# Side-chain preferences of a minibinder against an archaeal glutaredoxin

A loop phenylalanine, just ahead of a Cys-Gly-Tyr-Cys motif, is the most distinctive residue of the site considered here. The target is a glutaredoxin from unclassified Euryarchaeota, and its partner is a 90-residue minibinder. All structures and binding effects described below are computed, and none has been measured.

Target sequence: MFTDLLEQHQGNFLVFTGRFCGYCTAAKRLLTQKELPFVEVSFDENPADLRDEVVQATMHRTVPVIFDIRGEERIFIGGFDELSKYPING

Starting binder sequence: NNLMQKKKKRVKKELEKILKKLGVSESKADKVLDAVVQMVDNAKDQPVPDSIALYYAQDVEKEVLGVPLSEKQLKELAKELKKAIKILRQ

The two are predicted to dock like this:
């Protein structure tokens, strides 16, 4: 399920979110303001297995969980703090 | 956990006060408390600056209260949500 989402949404940032998540809103706003393509996948709108898979792959238990998959490399960024420091054109 | 239930009872009382001040039904206090619990779980130990608290208030306005709040009212709610998160984290 998780690896299929990485394949399906290649060309975007991929942002996993949850309900009542202020840093998820901040991350989406940052990407929108920078005119960067992204897809949001809500853990609350998917089976619980998805969150377990993402946590197992990243060891990141909070939301958001953010990937840069615009290119061929699947880059795990982290959360909002990591995104805010991420070199967009690097 | 007796301490966690005391914290929730304290937070619920403060939520009832702010809901009354906003002219919204105090009966929604339990649902707002549930939202605050989710905020704590999603953010864990991340800081909650005013900008993030405002995003929380906007989520509560939309998903729990169901009535529009003014910008001033959203800032008041955000301040109370920030306090509630701090109490539950202790």

In the starting model, binder helices 2 and 3 surround target F20. The loop between them lies against target Y23 and T62, while helix 3 also meets the target helix running from G22 to R29. Each design is compared with the incumbent, the best sequence so far, and its mutations carry forward only if it ranks higher.

## Helix 1 and the contacts along the target helix

E16I leaves the ranking essentially unchanged. Neither glutamate nor isoleucine at this helix 1 position makes steady contact with the target, which probably explains why removing the charge matters so little.

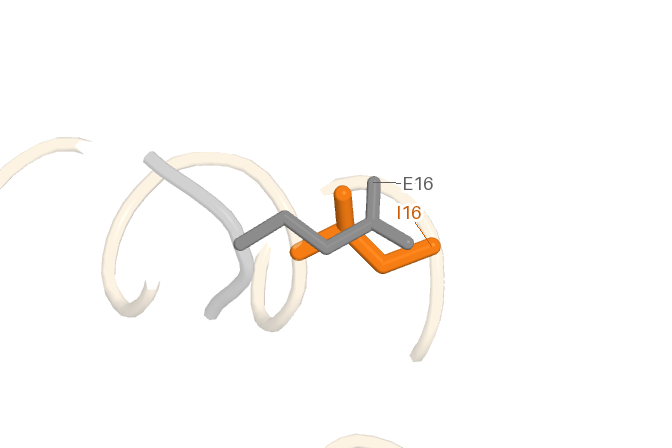
Binder mutation E16I, with the old side chain in gray and the new in orange; target residues, blue in close-ups, are too distant to appear here. These views use one predicted model apiece and draw its polar contacts as dashes; a bond that most other predictions lack is treated as absent in the text.

With P47L+Y55F, predicted binding is weaker. Loop residue 47 keeps its backbone hydrogen bond to target Y23. On helix 3, F55 still lies against target G22, T25 and A26, but without the hydroxyl it touches R29 with no hydrogen bond. That loss is a plausible cause, although removing the proline may also loosen the loop.

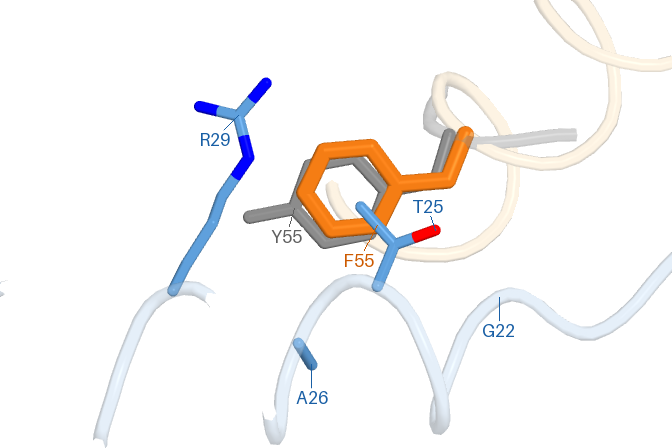
Binder mutation Y55F beside target G22, T25, A26 and R29.

I52T+Y55H ranks far lower, and the binder can no longer be placed reliably. In the incumbent, these helix 3 residues cover the target helix, with I52 resting on G22 and Y23. Smaller, more polar side chains may cover that surface poorly, but their separate effects are unknown.

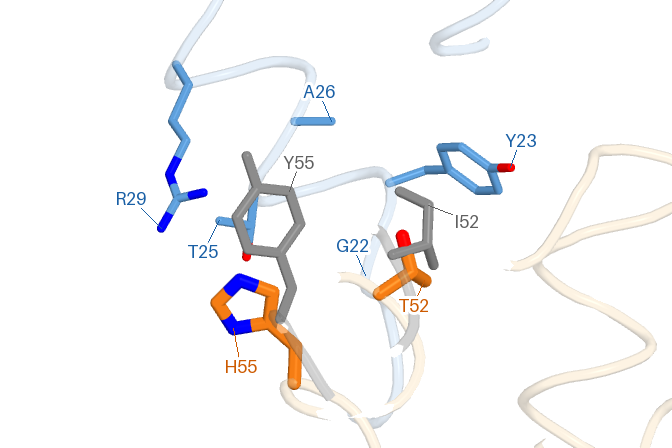
Binder mutations I52T+Y55H with target G22, Y23, T25, A26 and R29.

## Around target F20 and its neighbours

Predicted affinity decreases with Q46A+D59P. Loop residue A46 still touches target Y23, and P59 still meets target F20, whose ring gains contact with binder V60 and loses it with E63. Proline lacks the amide hydrogen needed for helical hydrogen bonding and may distort helix 3, though the alanine could share responsibility.

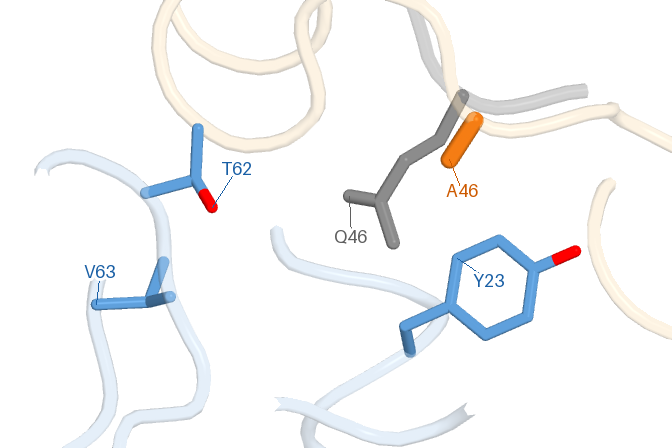
Binder mutation Q46A near target Y23, T62 and V63.

N42E is predicted to be harmless, but brings no gain. This helix 2 residue stays against target V63 while exchanging a hydrogen bond to the backbone of target R19 for a salt bridge with target R51. The two polar interactions may be of similar value, and the incumbent keeps N42.

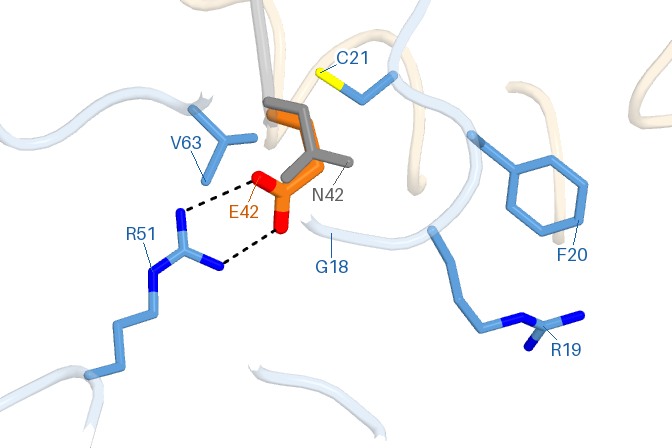
Binder mutation N42E among target G18, R19, F20, C21, R51 and V63.

I52L is predicted to be very harmful. Isoleucine fits against target G22 and Y23, whereas the leucine design yields no dependable arrangement of the complex. Because the two side chains are isomers, the result suggests that shape matters here beyond hydrophobicity.

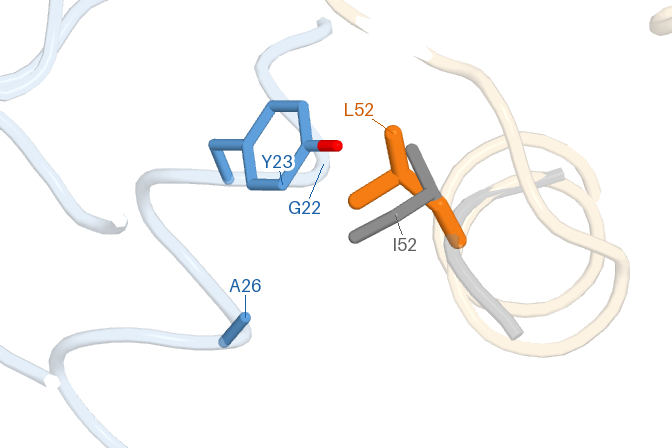
Binder mutation I52L opposite target G22, Y23 and A26.

D59Q ranks far below the incumbent. The aspartate on helix 3 lies against target F20, and with glutamine the binder's placement becomes uncertain. The mutation both lengthens the side chain and removes its charge, and the contacts do not reveal which matters.

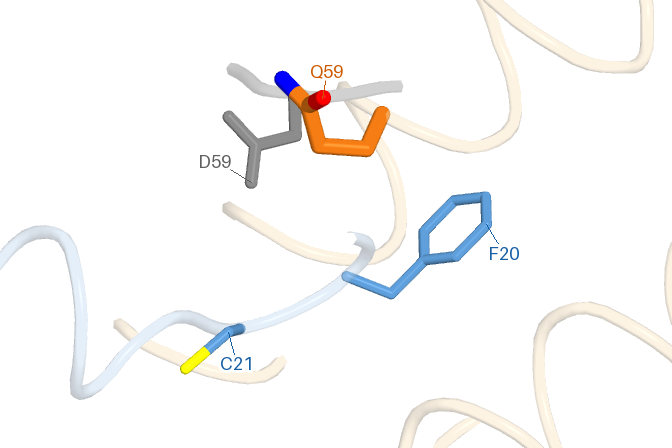
Binder mutation D59Q next to target F20 and C21.

## The loop between helices 2 and 3

K44S makes little difference to predicted binding. Lysine rests on target T62, which serine only grazes. Binder N42 gains a hydrogen bond to target R51, while binder Q46 and P47 lose their contacts with target Y23. These changes may offset one another, and the serine is not retained.

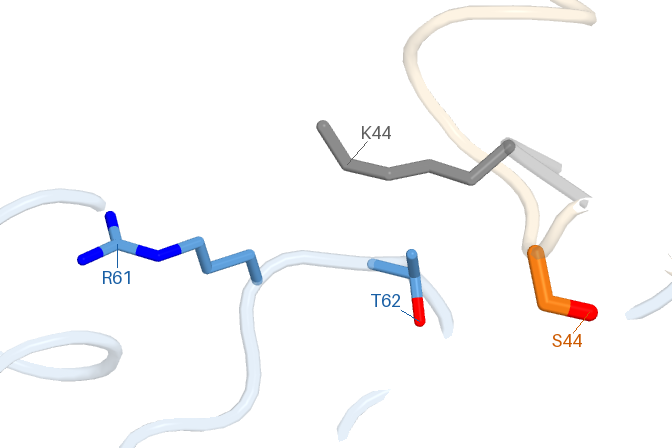
Binder mutation K44S with target R61 and T62.

Predicted affinity increases with Q46K, and this design becomes the incumbent. Lysine preserves the contact with target Y23 and adds a salt bridge to target D81, while binder N42 gains a hydrogen bond to target R51. Lysine seems suited to this spot because its methylene groups can lie along an aromatic ring as its amine reaches the carboxylate.

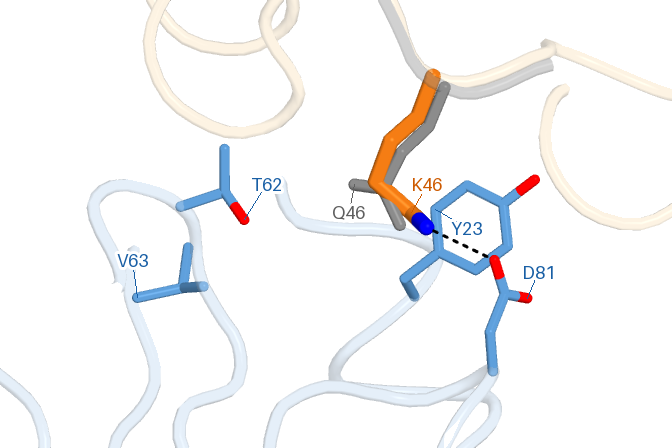
Binder mutation Q46K alongside target Y23, T62, V63 and D81.

## Helix 3 against target F20 to Y23

Y56V, added to the K46 incumbent, ranks higher and is carried forward. The tyrosine spans target F20, C21 and G22, whereas valine touches only F20. Binder V60 now meets that ring, and binder M39 loses contact with it. Removing the bulky tyrosine may let helix 3 settle more comfortably, even though residue 56 itself touches less of the target.

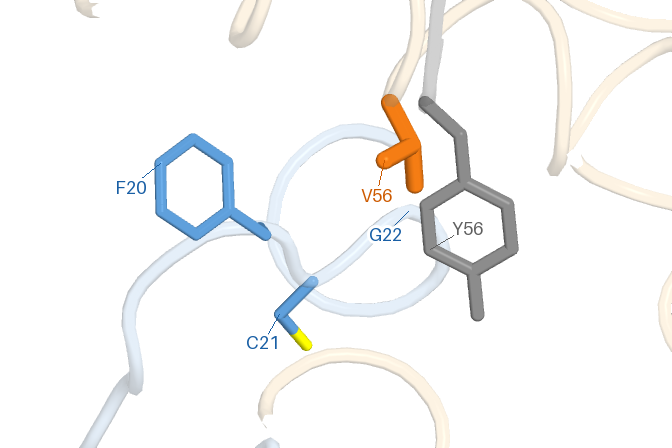
Binder mutation Y56V facing target F20, C21 and G22.

V56I weakens predicted binding. Although larger than valine, isoleucine only brushes target F20 and G22, and binder M39 returns to F20. Extra bulk on a β-branched side chain may be awkward to accommodate here.

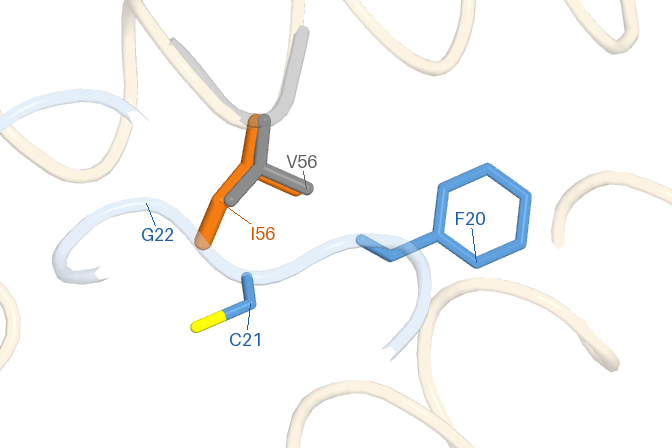
Binder mutation V56I beside target F20, C21 and G22.

I52L, now in the background of K46 and V56, ranks lower. This time the complex is modelled with leucine against target G22 and Y23, the same partners as isoleucine. The contacts alone do not explain the loss, but both backgrounds favor isoleucine.

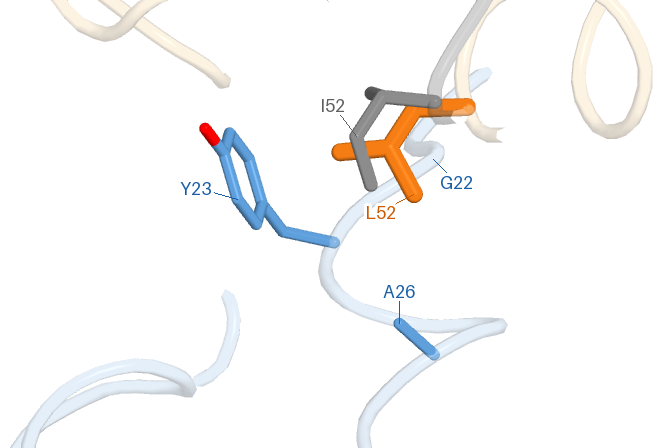
Binder mutation I52L with target G22, Y23 and A26.

With V56L, predicted affinity holds about level, so valine stays. Leucine reaches beyond target F20 to C21 and G22, and binder M39 regains F20, without evident benefit. Since leucine is tolerated and isoleucine is not, branching appears to matter as well as volume, with a preference opposite to that at binder position 52.

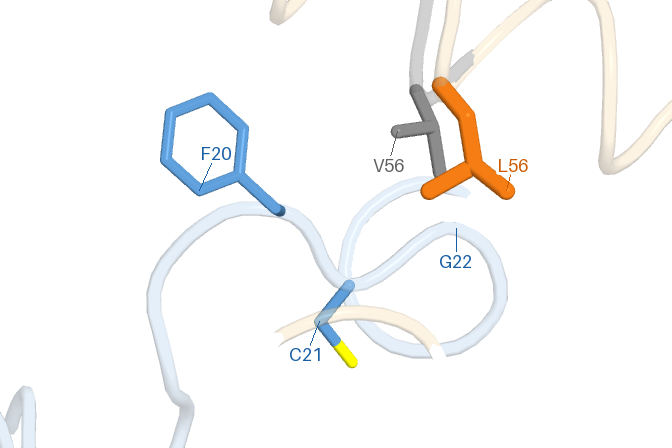
Binder mutation V56L near target F20, C21 and G22.

## The binder loop and its flanking helices

K46R+R89Q makes predicted binding much weaker. Arginine keeps the contact with target Y23 and the salt bridge to D81, but lacks the contact that lysine makes with target T62 in this incumbent. Binder residue 89, on helix 4, has no steady target contact in either form. Such modest differences do not account for so large a drop, which cannot be assigned to either mutation.

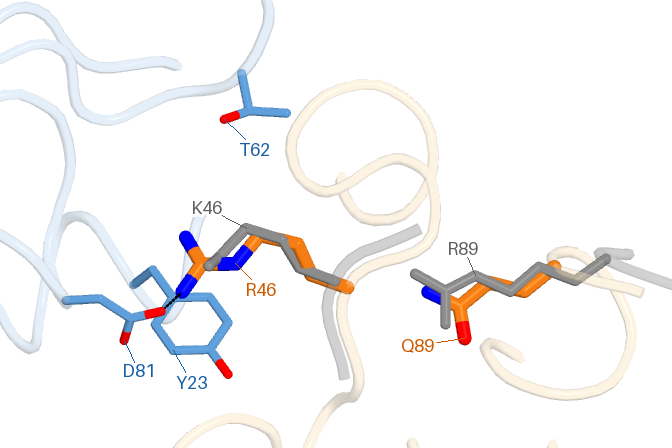
Binder mutations K46R+R89Q, with target Y23, T62 and D81.

K44P+V56Q is predicted to be helpful, and both mutations enter the incumbent. Loop residue 44 moves from target T62 to Y23, where binder A43 joins it, while binder K46 and P47 give up their contacts with that tyrosine. Q56 only skims target F20 and G22, and binder M39 comes back against F20. Proline may stabilize a different loop shape around Y23, but neither mutation is tested alone.

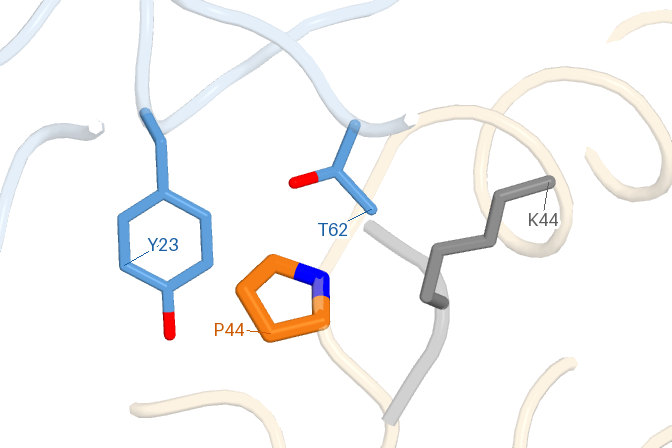
Binder mutation K44P near target Y23 and T62, with the old binder superimposed on the new pose.

M39I ranks about level with the incumbent and is not adopted. Either side chain on helix 2 touches target F20. Binder K46 replaces A43 against target Y23, and binder N42 loses both its hydrogen bond to the target R19 backbone and its packing against V63, apparently at little net cost.

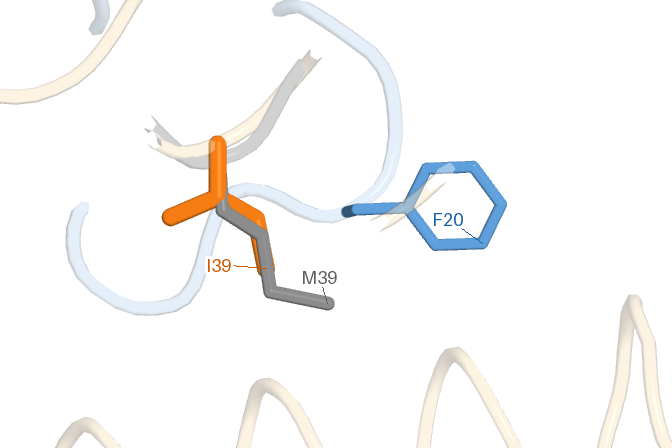
Binder mutation M39I next to target F20.

## The interface as a whole

The best design overall is K44P+Q46K+Y56Q, with position 56 reached by way of valine. It ranks far higher than the starting binder, and its interface is predicted with confidence.

Final binder sequence: NNLMQKKKKRVKKELEKILKKLGVSESKADKVLDAVVQMVDNAPDKPVPDSIALYQAQDVEKEVLGVPLSEKQLKELAKELKKAIKILRQ

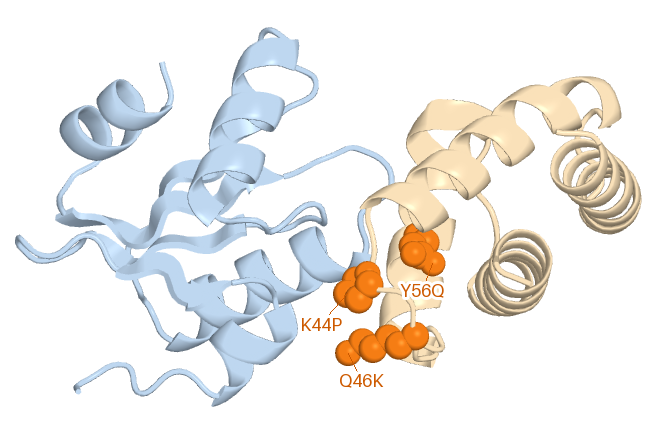
The final complex, with the target in pale blue, the binder in pale orange and the side chains that differ from the start as orange spheres.

The predictions favor a binder that encloses target F20, here with A35, Q38 and M39 from helix 2 and D59, V60, E63 and V64 from helix 3. Polar contacts border this pocket: binder E63 pairs with target R19, and binder N42 hydrogen bonds to target R51 and the backbones of R19 and V63. The binder tolerates isoleucine at 39 and glutamate at 42, while aspartate is preferred at 59. At 56, valine is favored over tyrosine and isoleucine, leucine does about as well, and glutamine is supported only in combination with P44.

Along the target helix, the models favor binder I52 over target G22 and Y23, and binder Y55, whose hydroxyl can reach target R29. In the binder loop, they favor lysine at 46 opposite target D81 and, together with Q56, proline at 44 against target Y23.

The clearest binder substitutions to avoid, on these predictions, are leucine at 52, isoleucine at 56 and glutamine at 59. The pairs P47L+Y55F, I52T+Y55H, Q46A+D59P and K46R+R89Q are also disfavored, although the responsible member of each remains unresolved.